Client: How can a small protein cover exposed aromatic and methionine side chains while also accommodating the charged groups beside them? That is the problem at this site on Streptococcus phosphopantetheine adenylyltransferase.

The target is: MTLTRGLYAGSFDPLTKGHLDIIERAADLVNTLYVGLFVNSQKQGLFTMEERIQILQESLRDLPNVRIILAEDQLLADVARELEVDVLFRGLRNPEDFAYEANMDYFNRQLTGGLETLYLMAQPSLAPINSSRIRELIHFKGDISDYVPIPVLGIVLKKYENE

The starting minibinder is: GVTEKDFRLLFRAVFAVLFEDRYEEDEGFTRSLLGDEPMDIVLEMAEILKERFSEEELEEILRKLLEATPEDRREAAELYREVMAEVRRRR

Consultant: All structures and binding effects here come from computed models of the complex, with nothing measured. Each step is compared with the parent, the best design so far. Replacements are in the binder, and the partners they touch belong to the target.

Client: Take R to F at position 31 and L to V at position 34. R31 rests against target N40, and L34 against M104 and F107.

Consultant: The modelled interface deteriorates, and no reliable placement emerges. Valine may fall short of that hydrophobic pair, though either replacement could be responsible.

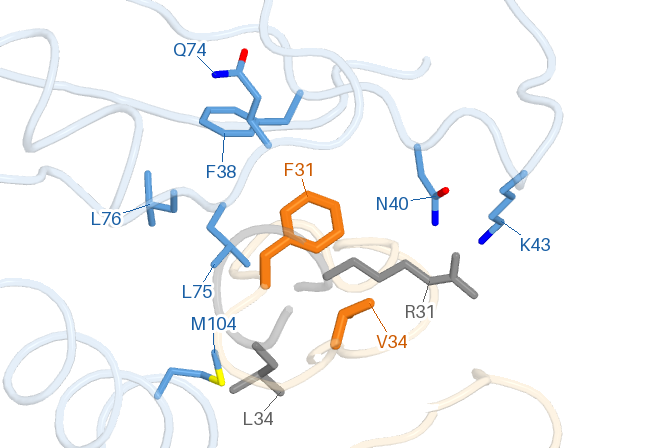
R to F at position 31 and L to V at 34 near N40 and M104, with old side chains gray, new ones orange and target residues blue. Dashes in these pictures mark polar contacts in a single prediction; a bond that most other predictions lack is treated as absent in the text.

Client: What about R to K at position 22 and R to M at position 31? Binder R22 lies on Y100 and forms salt bridges with D97 and E101; R31 touches N40.

Consultant: The predicted effect is negative. The docking is uncertain, but lysine may span those acids less well than arginine's broad guanidinium group.

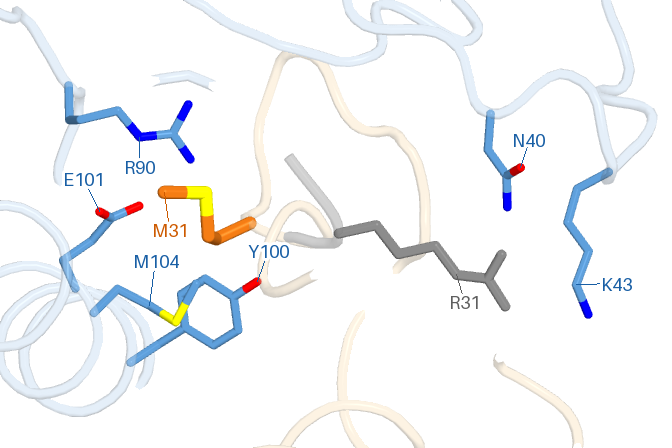
R to M at position 31, overlaid on the parent's pose near target N40 and K43.

Client: And F to A at position 11 with L to F at position 62? Both old residues touch target N103, and F11 also meets F107.

Consultant: A predicted loss, with no dependable geometry. Alanine plausibly removes useful aromatic packing, although the extra bulk at 62 could also matter.

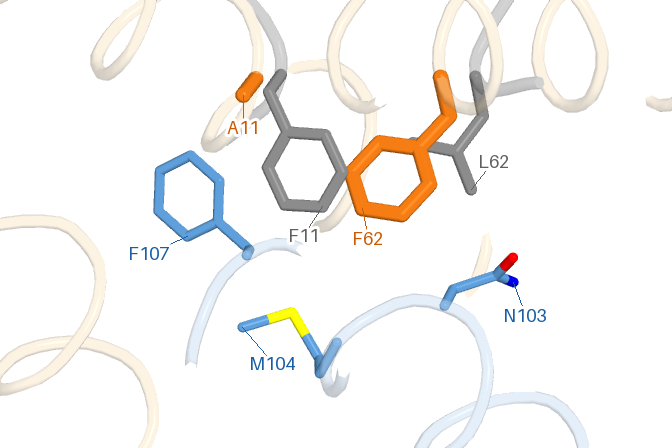
F to A at position 11 and L to F at 62, near target N103 and F107.

Client: Consider D to N at position 26 and T to M at position 30. D26 hydrogen-bonds to target S11 and pairs with R90; T30 hydrogen-bonds to Y100 and touches M104.

Consultant: The modelled interaction gets weaker. New contacts are unclear, but removing both a charge and a hydroxyl probably sacrifices polar pairing.

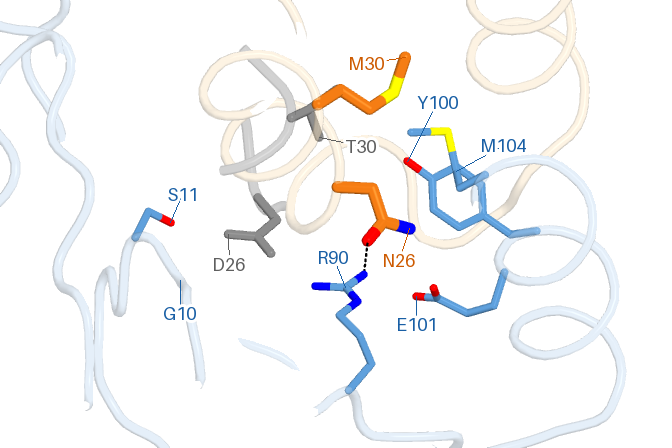
D to N at position 26 and T to M at 30, near target R90 and Y100.

Client: What of L to Y at position 33 and L to T at position 66? L33 contacts target L76, M104 and N108; L66 touches Y106 and bonds to it through the backbone.

Consultant: The prediction is essentially unchanged, so the parent stays. Both new residues keep those partners, while binder F11 loses N103. There seems to be room for a ring at 33 in this pose.

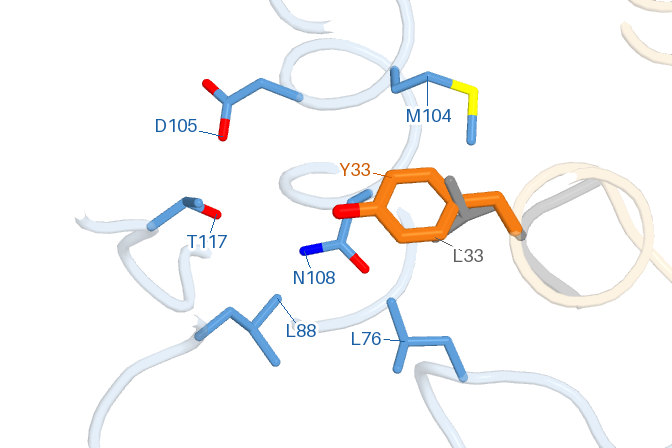
L to Y at position 33, near target L76, M104 and N108.

Client: Take F to Y at position 19 and F to I at position 29. F19, in a loop, touches target A99 and Y100. F29 meets A9, G10 and R90, with a backbone hydrogen bond to S11.

Consultant: The modelled interface holds about level, and neither replacement is kept. Y19 adds target E96, and I29 retains A9 and G10. Hydrogen bonds to S11 disappear, perhaps offset by one from binder D26 to Y100.

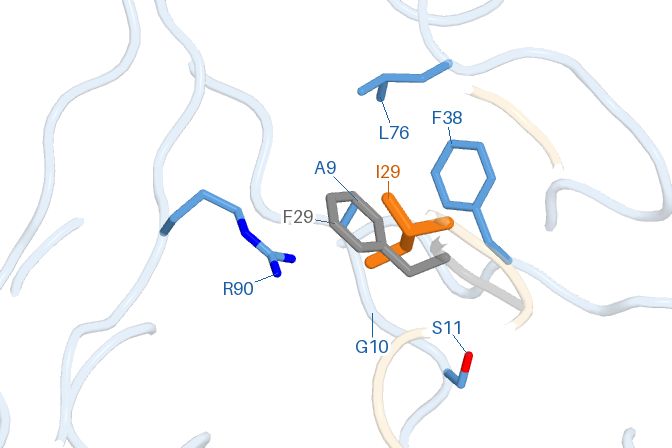
F to I at position 29, near target A9, G10 and S11.

Client: How about F to M at position 19 and D to T at position 26? F19 lies against target A99 and Y100, while D26 engages S11 and R90.

Consultant: The predicted effect is negative, and the binder has no settled placement. Threonine cannot form the R90 salt bridge, which may contribute.

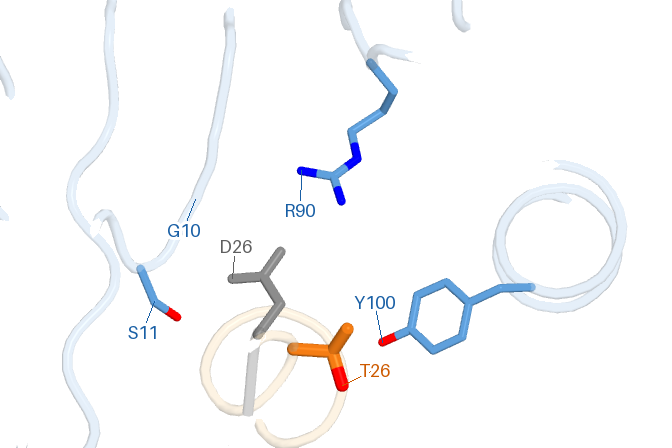
D to T at position 26, overlaid on the parent's pose near target S11 and R90.

Client: And D to P at position 26 with F to Y at position 29? Both old residues contact target S11 and R90.

Consultant: The modelled interface deteriorates. No trustworthy arrangement shows why, but proline removes the charge and a backbone NH, potentially disturbing the binder's second helix.

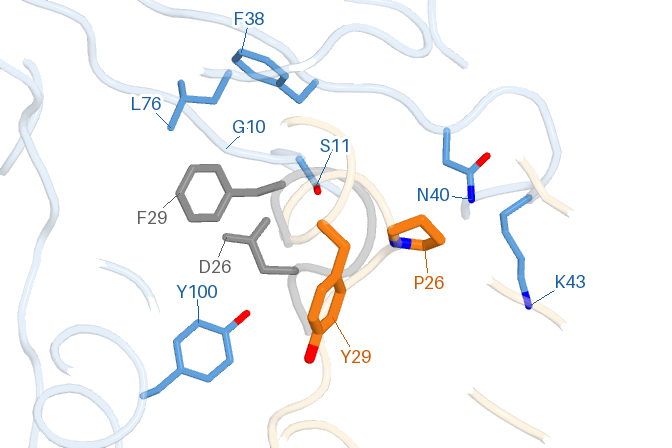
D to P at position 26 and F to Y at 29, overlaid on the parent's pose near target G10 and S11.

Client: Consider E to Y at position 27 and G to Q at position 28. E27 touches target K43, and the G28 backbone bonds to S11.

Consultant: This gives a predicted loss, with contacts unresolved. An acid may suit the lysine better, or glutamine may crowd the space glycine leaves.

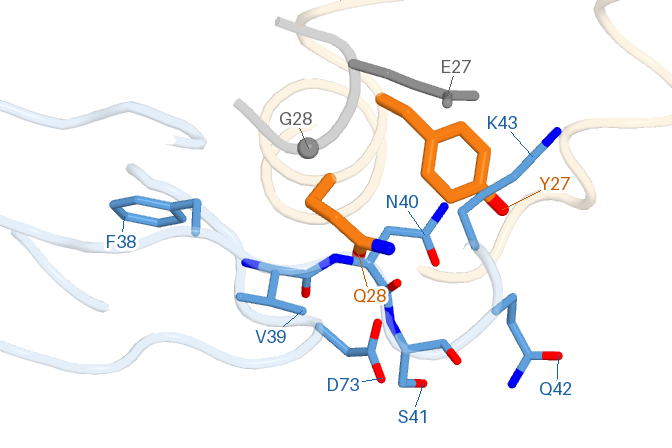
E to Y at position 27 and G to Q at 28, overlaid on the parent's pose near target N40 and K43.

Client: What about E to L at position 25 and S to V at position 32? E25 pairs with target R93 and touches N130 and S132. S32 meets F38 and bonds backbone to backbone with L76.

Consultant: The modelled interaction gets weaker, leaving the pose doubtful. Leucine forfeits a salt bridge, and branched valine might hinder the close backbone approach.

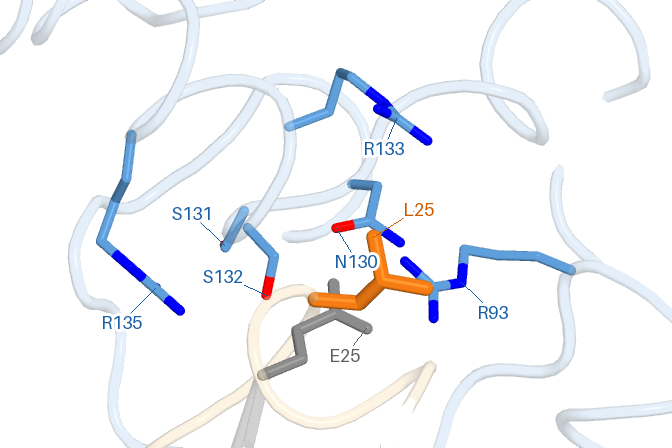
E to L at position 25, overlaid on the parent's pose near target R93 and N130.

Client: And F to W at position 19 with E to H at position 25? That alters the ring on target A99 and Y100, and the acid on R93.

Consultant: A loss is predicted, without a credible docking. Histidine, like leucine, lacks the negative charge that R93 probably favors, though tryptophan's size may also count.

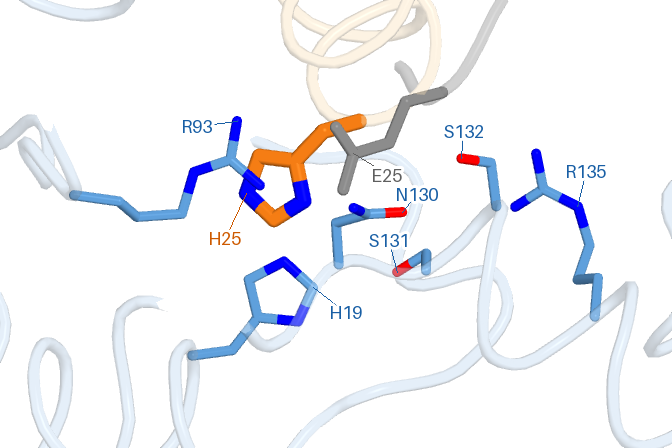
E to H at position 25, near target R93, N130 and S132.

Client: Take R to Y at position 12 and Y to F at position 23. R12, in the first helix, has no consistent partner, and Y23 only grazes target Y100.

Consultant: The modelled interface improves greatly, and this becomes the parent. Y12 lies against target M104, F107 and L111 and hydrogen-bonds to N108, while F23 settles on Y100. Binder D26 and G28 lose their bonds to S11. Tyrosine likely suits this patch because its ring covers hydrophobic surface while its hydroxyl finds a polar partner, but the two replacements share the credit.

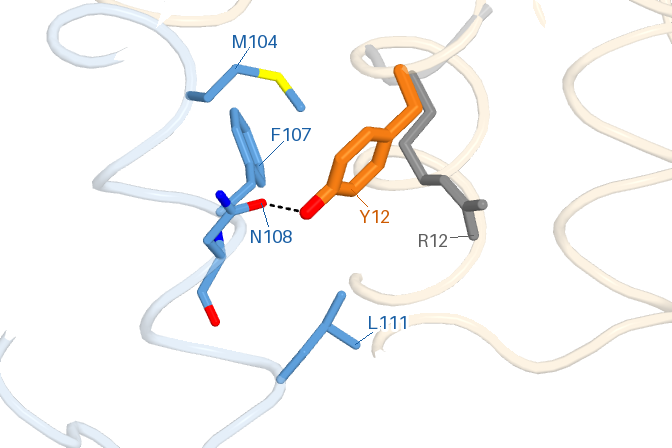
R to Y at position 12 near target M104, F107, N108 and L111, with the old binder overlaid on the new pose.

Client: From there, what of F to Y at position 29 and R to E at position 31? F29 now touches target A9, L76 and R90, and R31 sits near the similarly charged K43.

Consultant: The predicted effect is strongly negative. E31 gains a salt bridge to K43 and a hydrogen bond to N40, yet Y29 trades L76 for G10 and S11, and binder R8 and F11 lose contacts. Attractive local pairing may come at the expense of packing elsewhere.

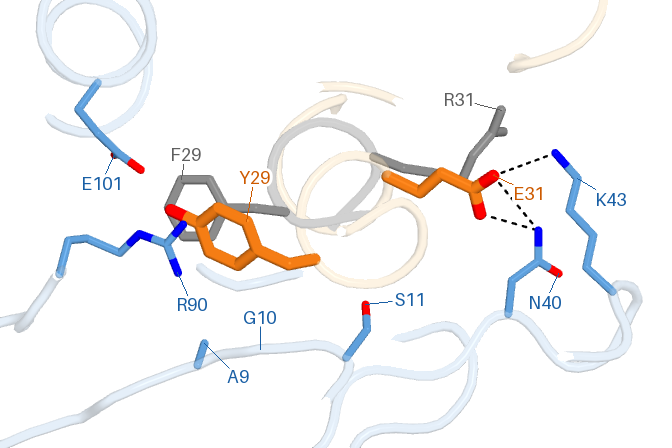
F to Y at position 29 and R to E at 31, near target A9, N40 and K43.

Client: How about L to T at position 33 and L to Y at position 62? L33 contacts target L76, N108 and L111, while L62 scarcely reaches N103.

Consultant: A predicted gain, and both replacements carry forward. T33 touches target M104, and Y62 only brushes A99. The binder shifts, giving up some contacts but bringing its E4, K5 and R8 against Y106, F107 and N103 respectively. The smaller threonine may allow this reseating, though its effect is not isolated.

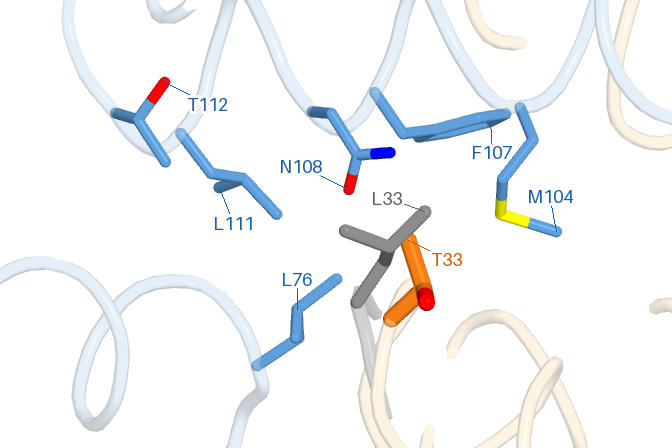
L to T at position 33, near target L76, M104 and N108.

Client: Consider R to F at position 8 and D to N at position 21. R8 lies along target N103, Y106 and F107, and D21 is near another acid, E136.

Consultant: The modelled interaction gets much weaker. F8 keeps the same partners and N21 reaches target S132, but binder E24 loses its S132 bond, L9 loses F107, and F11 loses Y100. A rigid ring may fit less well than flexible arginine; the contacts only partly explain so large a drop.

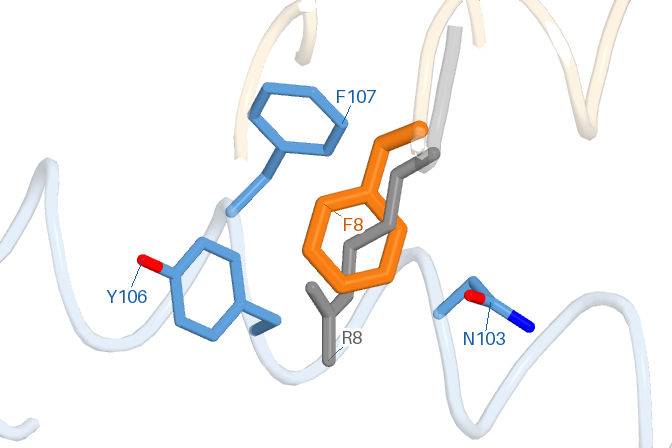
R to F at position 8, near target N103, Y106 and F107.

Client: And F to W at position 29 with T to Y at position 33? F29 meets target A9, L76 and R90 and bonds to S11; T33 touches M104.

Consultant: The modelled interface deteriorates sharply. W29 keeps the packing partners without the S11 bond, and Y33 reaches L76, N108, L111 and T112. The binder moves, undoing the recent contacts of its E4, K5 and R8. Since tyrosine at 33 is tolerated in the starting design, the added bulk may conflict with this particular pose.

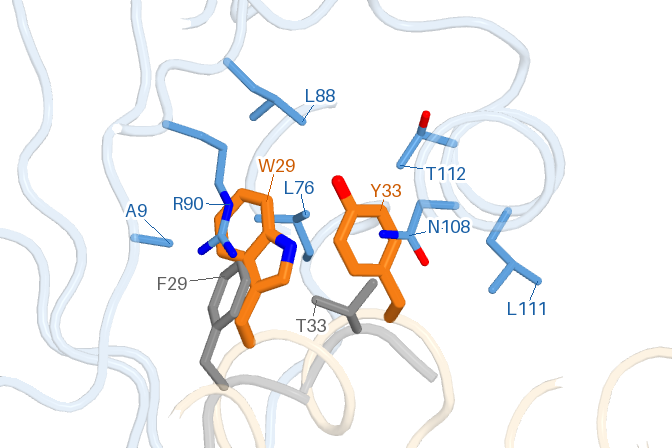
F to W at position 29 and T to Y at 33, near target L76, R90 and N108.

Client: What about F to Y at position 19 and T to I at position 30? F19 now touches target E96; T30 hydrogen-bonds to Y100 and rests on M104.

Consultant: A large predicted loss. Y19 meets Y100 and bonds to N103, while I30 keeps only M104, and a shift again costs first-helix contacts. The earlier tolerance of Y19 casts suspicion on the missing threonine hydroxyl, although that parent is different.

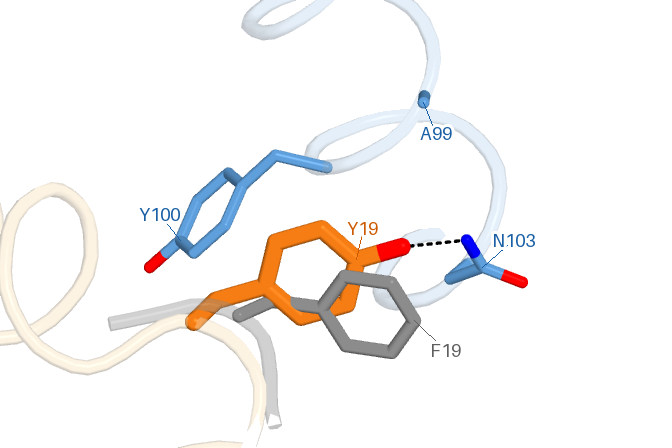
F to Y at position 19 near target Y100 and N103, with the old binder overlaid on the new pose.

Client: Which design ranks highest overall?

Consultant: The one combining R to Y at position 12, Y to F at 23, L to T at 33 and L to Y at 62. Its modelled interface is confident and far better than the starting one.

Its sequence is: GVTEKDFRLLFYAVFAVLFEDRFEEDEGFTRSTLGDEPMDIVLEMAEILKERFSEEELEEIYRKLLEATPEDRREAAELYREVMAEVRRRR

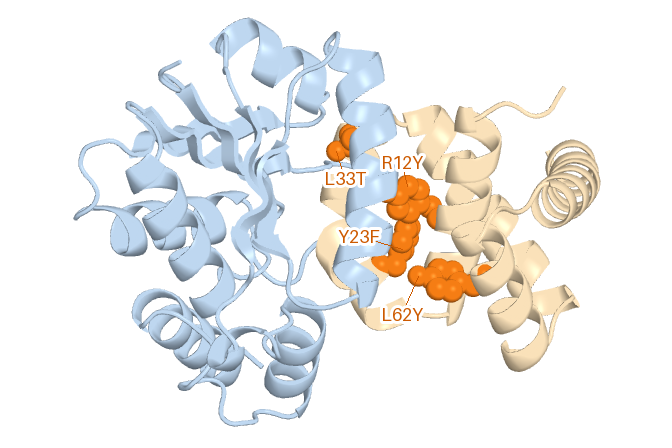
The final complex, with the target pale blue, the binder pale orange and side chains that differ from the start as orange spheres.

Client: So what does this target want from a binder?

Consultant: The predictions favor aromatic residues at binder positions 11, 12 and 15, with R8 and L34, along the target helix from E96 to F107. They favor complementary charges nearby: binder R22 against D97 and E101, E25 against R93, and D26 against R90. Binder F29 covers A9 and L76, T30 offers Y100 a hydroxyl, and small residues at 32 and 33 suit the best pose.

Because replacements come in pairs, individual preferences remain inferences. Still, the models argue against removing those charges or that hydroxyl, enlarging the ring at 29, or gaining a local contact at the cost of the first helix's packing.